Design review of a minibinder against molybdenum cofactor guanylyltransferase

The target was molybdenum cofactor guanylyltransferase from Fulvivirga, possibly a single domain of the protein.

Target sequence: MDKKIPHPDLYGLVLIGGKSSRMGTDKSMLQYHKVTQREYSYQLLSKYCSRVFLSCNPTQQDSLALPHIVDTHCEGPMTGILSAHEEYPQASWLVLACDMPYVDIDILNQLLLHRDDSSIATCFYKERIEPLCAIWEASCFPSFKKYHRSGNRSPRRFLEENKIKALFPTESEKKKLRNINEG

Starting binder, 66 residues: NEEDEEDKEEQEILEIEIRILKRIIERIMREHGGEEPFQDILHMLLYILYKLRRRLRAVRERRARR

The two are predicted to dock like this:
């Protein structure tokens, strides 16, 4: 029973690319759930977004069965998000990195409940802004592109310098938002 | 003027509707969060809330220009 999600301007982006896959464990292939983390994240965003894509590097693209957008620059999450914008310039993006495996529907419901598209993003503020479990509005991209061209590589610092809607998670929500490092 | 008074009334109605809808959504999330039968309804209500907030912003912007 697959219903269309009513937010037609909101697409989903699962960040799976990066250097970790060359130096060891690809975090998006870990299984904290019954499926790989990339598959779980894809399924989760698909409940909210009319279209969902994996953001991948060029070495991954031929092995992916799920819809994907190739990041040819591979300069961290920033170019993953910018590559998505290049492909679909009018979309806003619900972005989710795979290193937060306990993010669930309740966390995403909070983002949608408080979504403020007069800001460039809606995001959580733990001890600092979490840029990779957040709604990035289409309006951010002229500034985000300029920020990248100026040599900056931090999505978090970009959000800190702009008008955002910040959510302050409860202690229970912070546990779900924990970044997990795998050695 | 008449246009501003109509916009003021619309703004006040939207503010009430948004407050009520937010309360309903929060109750559903608290009592039925994670339950599959309620996700379709919840997603519809979240979209309606988003649209109402956009209408409220538009009304406020019109009033600010006057």

The site comprised target K47, Y48, I105, D106, N109, Q110 and L112 to H114 in helices, with I5 to D9, R115 and D117 in loops. The binder's first helix lay mainly against target L113, while its second spanned the site from I105 to D117. All structures and effects described here were computed by a structural model and, though plausible, remain unverified. Each step compared one binder mutation with the baseline, the best design up to that point.

Step 1. Predicted binding after L46N was sharply reduced. Binder L46, on the second helix, had rested against target L112 and L113; with asparagine, the binder could not be placed reliably at all. A polar amide probably suited this hydrophobic patch poorly.

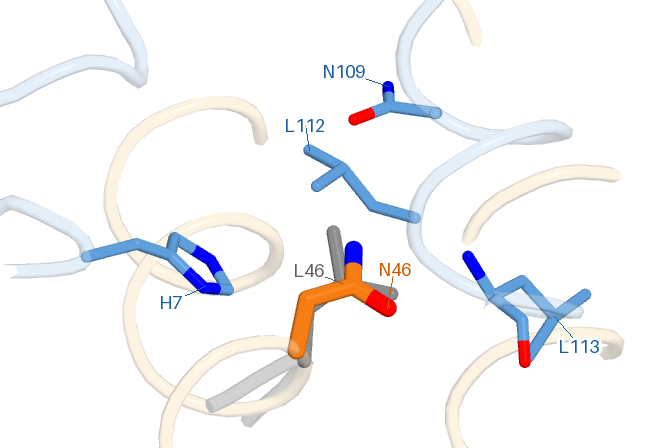
L46N near target H7, N109, L112 and L113, with the old side chain gray, the new one orange and target residues blue. These views use one predicted model apiece and draw its polar contacts as dashes; some don't hold up in repeat predictions, and the text doesn't count them.

Step 2. On this prediction, E26Q made binding essentially no different. Glutamine lay against target L113 from the first helix, as glutamate had, though binder Y47 lost touch with target P6. The charge seemed unimportant to this contact, and the baseline kept E26.

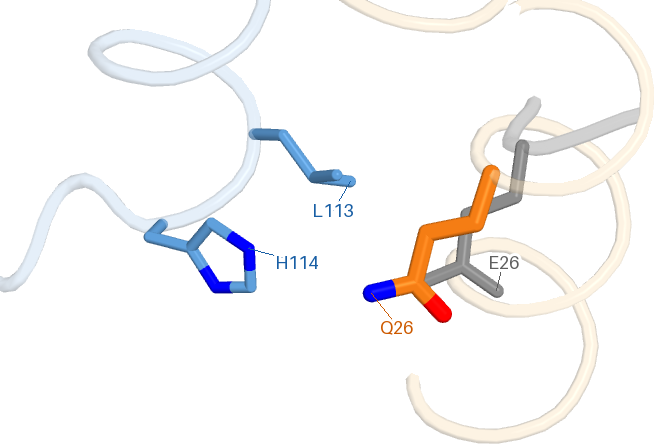
E26Q beside target L113 and H114.

Step 3. The Y47F variant's modelled grip on the target was much tighter than before. On the second helix, tyrosine had touched target P6, H7 and P8, whereas phenylalanine met I5. Binder L46 also gained contact with target Y48. Removing the hydroxyl may have let the ring settle against a nonpolar side chain and seated the helix better. Y47F entered the baseline.

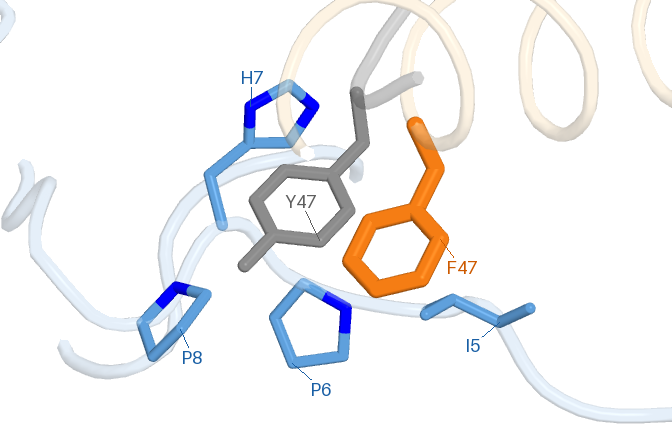
Y47F with target I5, P6, H7 and P8.

Step 4. With K22E, the target was predicted to find the binder a far looser partner. Lysine on the first helix had leaned on target L113, but glutamate made no lasting contact, and binder E26 and L49 also left that leucine. Other changes included a new salt bridge from binder E36 to target K47. Lysine's longer hydrocarbon stem probably covered L113 better, although charge reversal may also have mattered. K22 stayed.

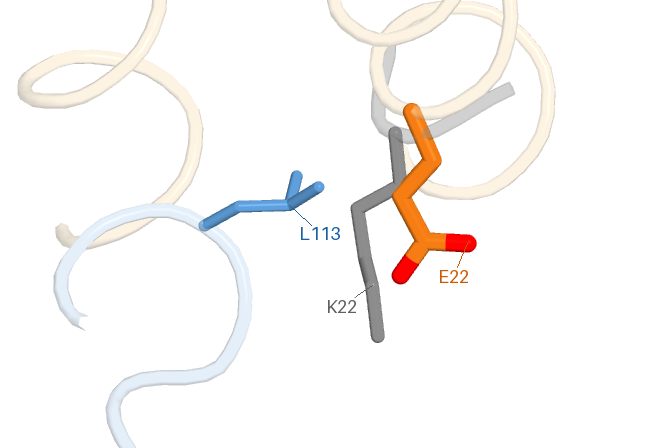
K22E next to target L113.

Step 5. The computed effect of R53K on binding was detrimental. Arginine, on the second helix, had hydrogen-bonded to the backbone of target L112 and L113; lysine kept only the L113 bond. Binder K22 also lost target L113. Positive charge alone appeared insufficient, since arginine's broad guanidinium group can span neighboring backbone carbonyls more readily than lysine's amine. R53 stayed.

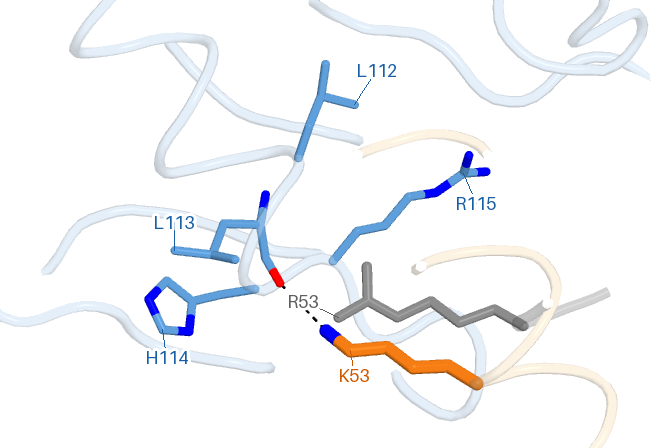
R53K alongside target L112, L113, H114 and R115.

Step 6. Predicted binding improved after H43F. In the baseline, this second-helix histidine had touched target K4 and Y48 and hydrogen-bonded to the latter. Phenylalanine instead nestled against K47, Y48 and I105, and binder R53 gained a hydrogen bond to the backbone of target R115. Better nonpolar packing apparently outweighed the lost polar bond. H43F joined Y47F in the baseline.

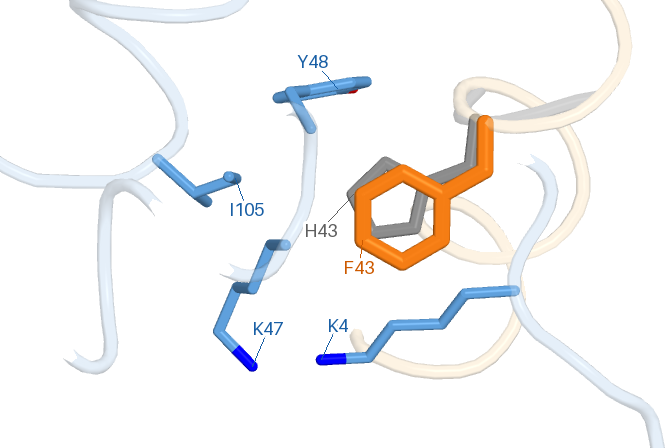
H43F with target K4, K47, Y48 and I105.

Step 7. L46F was predicted to make binding much weaker. Phenylalanine touched the same target residues as leucine, Y48, N109, L112 and L113, so its own contacts did not explain the loss. Binder F43, however, left target I105 and picked up P6, suggesting that the bulkier ring had displaced the helix. L46 stayed.

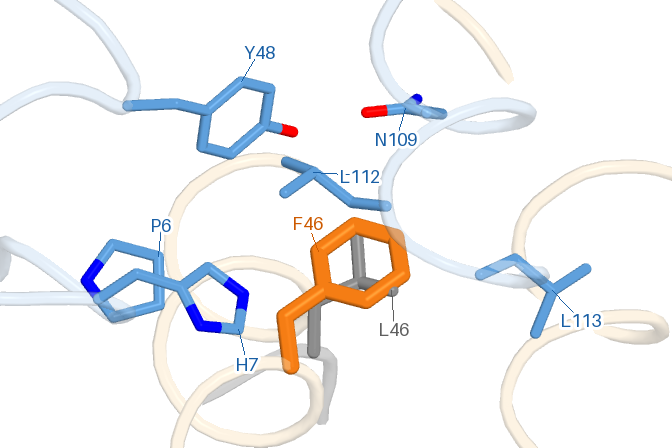
L46F among target P6, H7, Y48, N109, L112 and L113.

Step 8. The R53Y variant's computed grip was far looser than the baseline's. Arginine's hydrogen bonds to the backbone of target L112, L113 and R115 disappeared, and tyrosine merely grazed R115. Binder F43 also lost target I105. A rigid ring with a lone hydroxyl seemed unable to reproduce arginine's bonding, and the mutation was dropped.

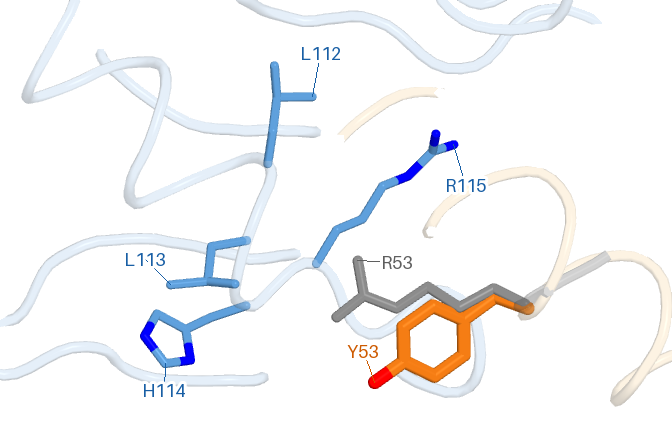
R53Y near target L112, L113, H114 and R115.

Step 9. In the model, R57F gave the target a looser partner. Arginine, further along the second helix, had formed a salt bridge with target D117. Phenylalanine, with no charge to offer the carboxylate, found no stable contact, and binder F43 again lost target I105. The missing ion pair was the likeliest cause, and R57 stayed.

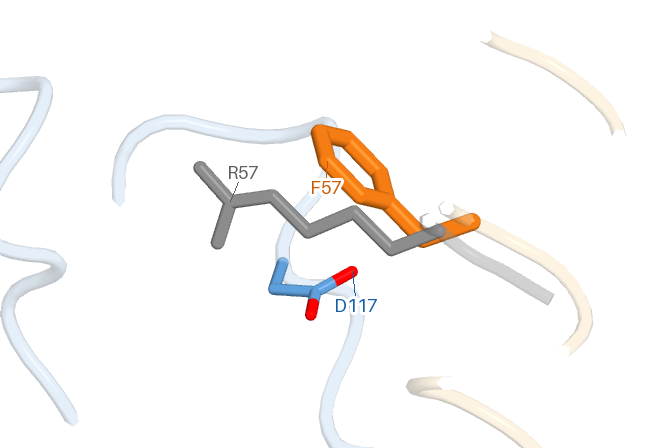
R57F opposite target D117.

Step 10. The predicted effect of F43L on binding was unfavorable. Leucine kept target Y48 and gained P6 but gave up K47 and I105. Binder F47 picked up target P6, H7 and P8, while binder K22 and E26 came off L113. The smaller side chain apparently let the binder shift toward the target's N-terminal loop, so hydrophobicity alone was not enough. F43 stayed.

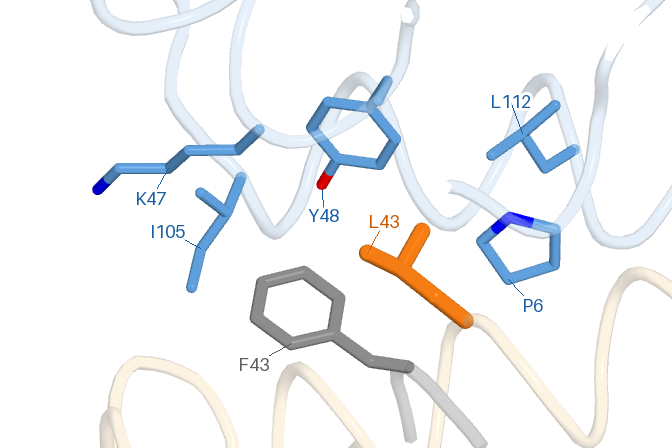
F43L with target P6, K47, Y48, I105 and L112.

Step 11. Modelled binding fell steeply after Q39R. Glutamine, early in the second helix, had hydrogen-bonded to target Y48 and N109 while lying against I105. Arginine held none of these, and binder R53 lost its bond to the target R115 backbone. The spot probably suited a compact amide, which can both donate and accept hydrogen bonds, better than a long cation. Q39 stayed.

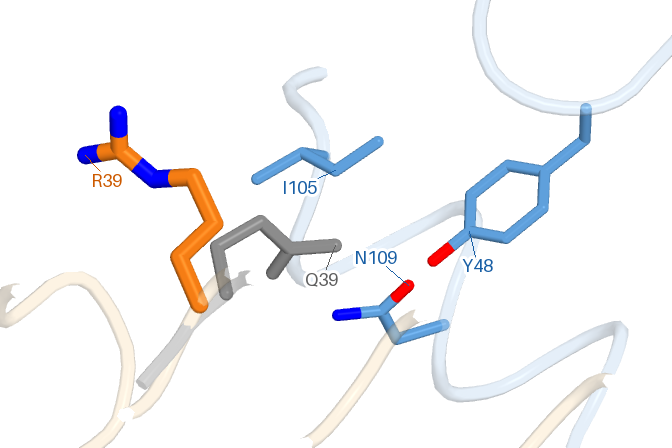
Q39R near target Y48, I105 and N109.

Step 12. By the same modelling, Q39F made binding much weaker. The ring lay against target K47, Y48 and I105 but could not form glutamine's hydrogen bonds, and binder F43 lost K47 and I105. The new ring seemed to compete with F43 for that surface. Fresh contacts, including a hydrogen bond from the binder G34 backbone to target D106, did not compensate, and the baseline stood.

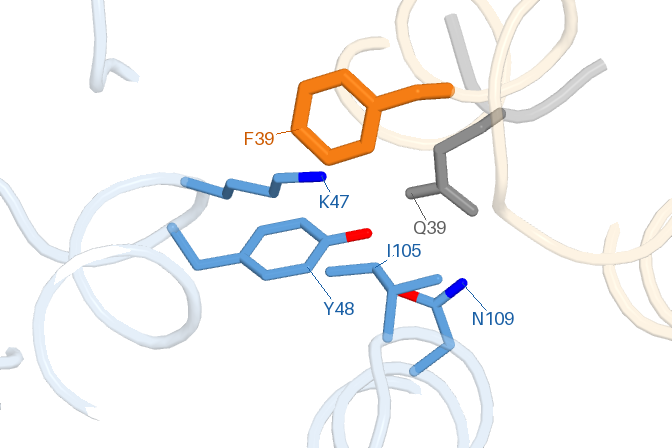
Q39F beside target K47, Y48, I105 and N109.

Step 13. The L46V variant's predicted hold on the target was much looser than before. Valine reached only target L112, giving up Y48, N109 and L113. Binder Q39 also lost its bond to target Y48, and F43 left I105. Valine was probably too short; together with the asparagine and phenylalanine results, this suggested that both size and hydrophobicity mattered here. L46 stayed.

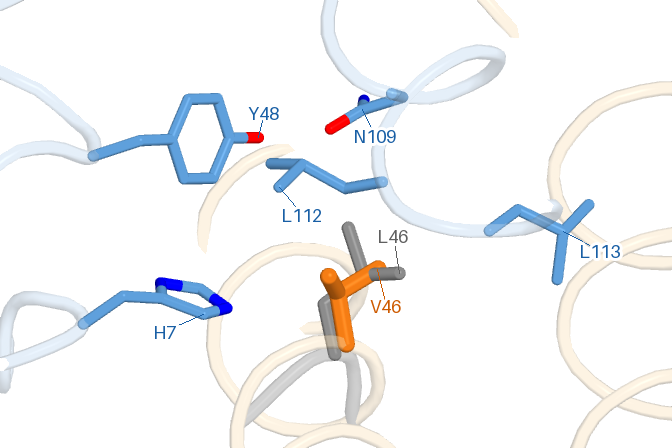
L46V among target H7, Y48, N109, L112 and L113.

Step 14. With R53F, the binder was expected to be a much looser partner for the target. Phenylalanine only brushed target D117 and had no donor to replace arginine's bonds to the target backbone. Further off, binder Q39 lost its bond to target Y48 and F43 lost I105, hinting that R53 helped position the whole helix. The baseline was unchanged.

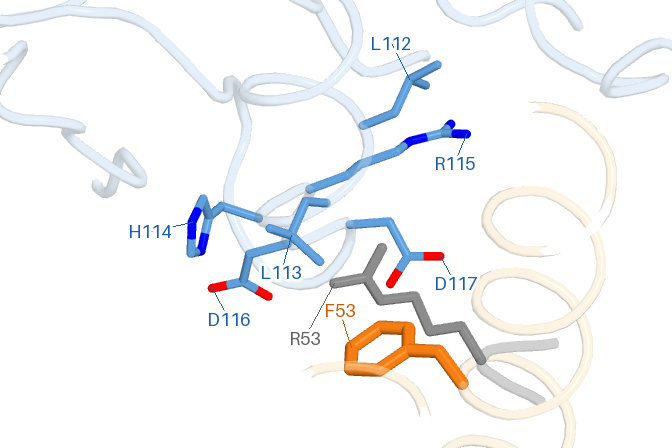
R53F alongside target L112, L113, H114, R115, D116 and D117.

Step 15. The modelled effect of R53N on binding was strongly detrimental. Asparagine can donate hydrogen bonds, yet it kept no regular contact with the target, presumably being too short to reach the backbone that arginine had held. Binder F43, L46 and Y50 also lost target I105, Y48 and P8, respectively. R53 stayed.

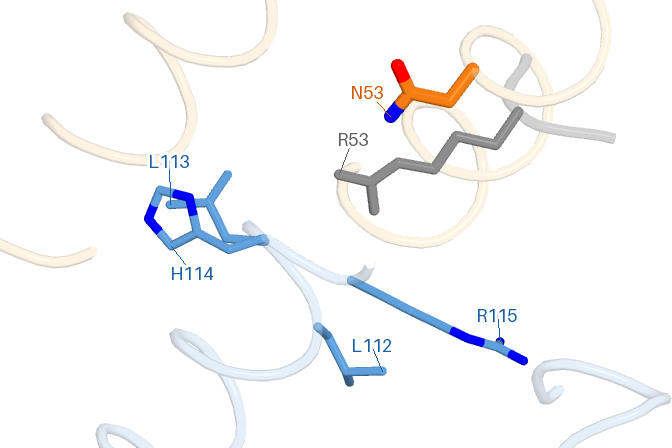
R53N near target L112, L113, H114 and R115.

Step 16. Computed binding was greatly reduced after L42N. Both leucine and asparagine only skimmed target N109 from the second helix, so direct contact explained little. Binder Q39, however, lost its hydrogen bonds to target Y48 and N109. Leucine may have supported the local structure that positioned Q39, and it was retained.

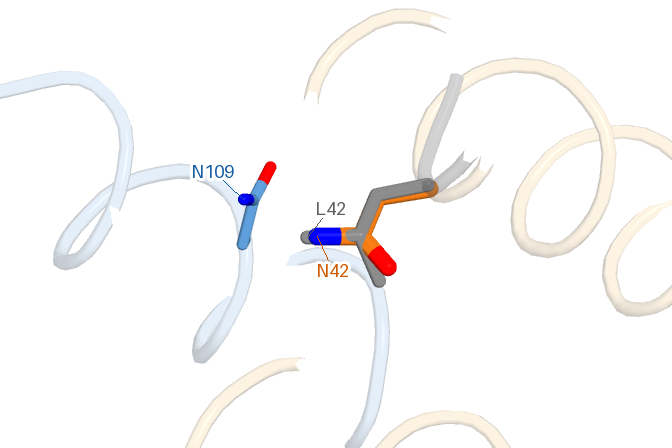
L42N next to target N109.

Step 17. The prediction for F43P was weaker binding. Proline touched target P6, K47 and Y48, with a backbone hydrogen bond to H7, but did not reach I105. Binder Y50 gained target R115 and D117, while Q39 lost its hydrogen bonds and K22 left target L113. Losing the aromatic ring, perhaps with some distortion of the helix, seemed to outweigh the gains. F43 stayed.

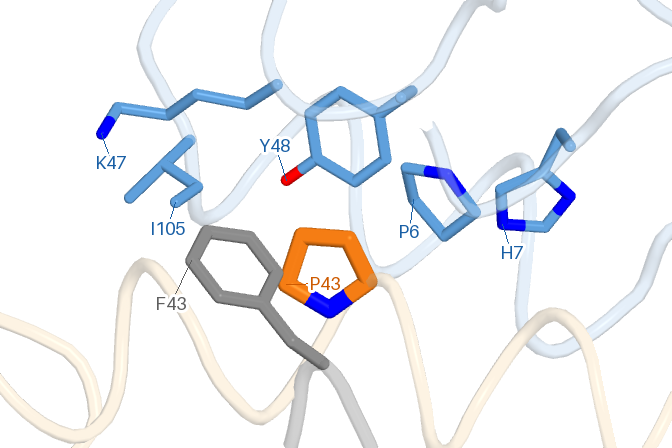
F43P with target P6, H7, K47, Y48 and I105.

The best design overall was the baseline set at step 6, carrying Y47F and H43F. It was predicted to bind far better than the starting design, and its interface was modelled with confidence.

Final binder: NEEDEEDKEEQEILEIEIRILKRIIERIMREHGGEEPFQDILFMLLFILYKLRRRLRAVRERRARR

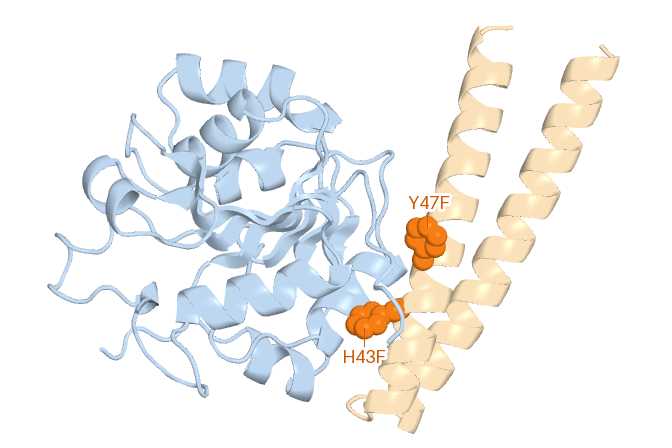
The whole final complex, with the target pale blue, the binder pale orange and side chains that differ from the start as orange spheres.

The predictions favored a nonpolar center on the binder's second helix. Position 46 needed leucine against target Y48, N109, L112 and L113, with smaller, larger and polar replacements all faring much worse. Phenylalanine was preferred at 43, against target K47, Y48 and I105, over histidine, leucine or proline. It was also preferred to tyrosine at 47, beside target I5.

Around that center, the predictions favored specific polar side chains: glutamine at binder position 39 for target Y48 and N109, arginine at 53 for the backbone of L112, L113 and R115, and arginine at 57 for D117. They also favored keeping lysine at 22 over target L113 and leucine at 42, while 26 tolerated glutamate or glutamine. Binder I25, M29, L49 and Y50 made contacts too but were never varied. The changes to avoid, on these predictions, were aromatic rings in place of the polar anchors, a shorter side chain at 53, arginine at 39, glutamate at 22 and asparagine in place of L42 or L46.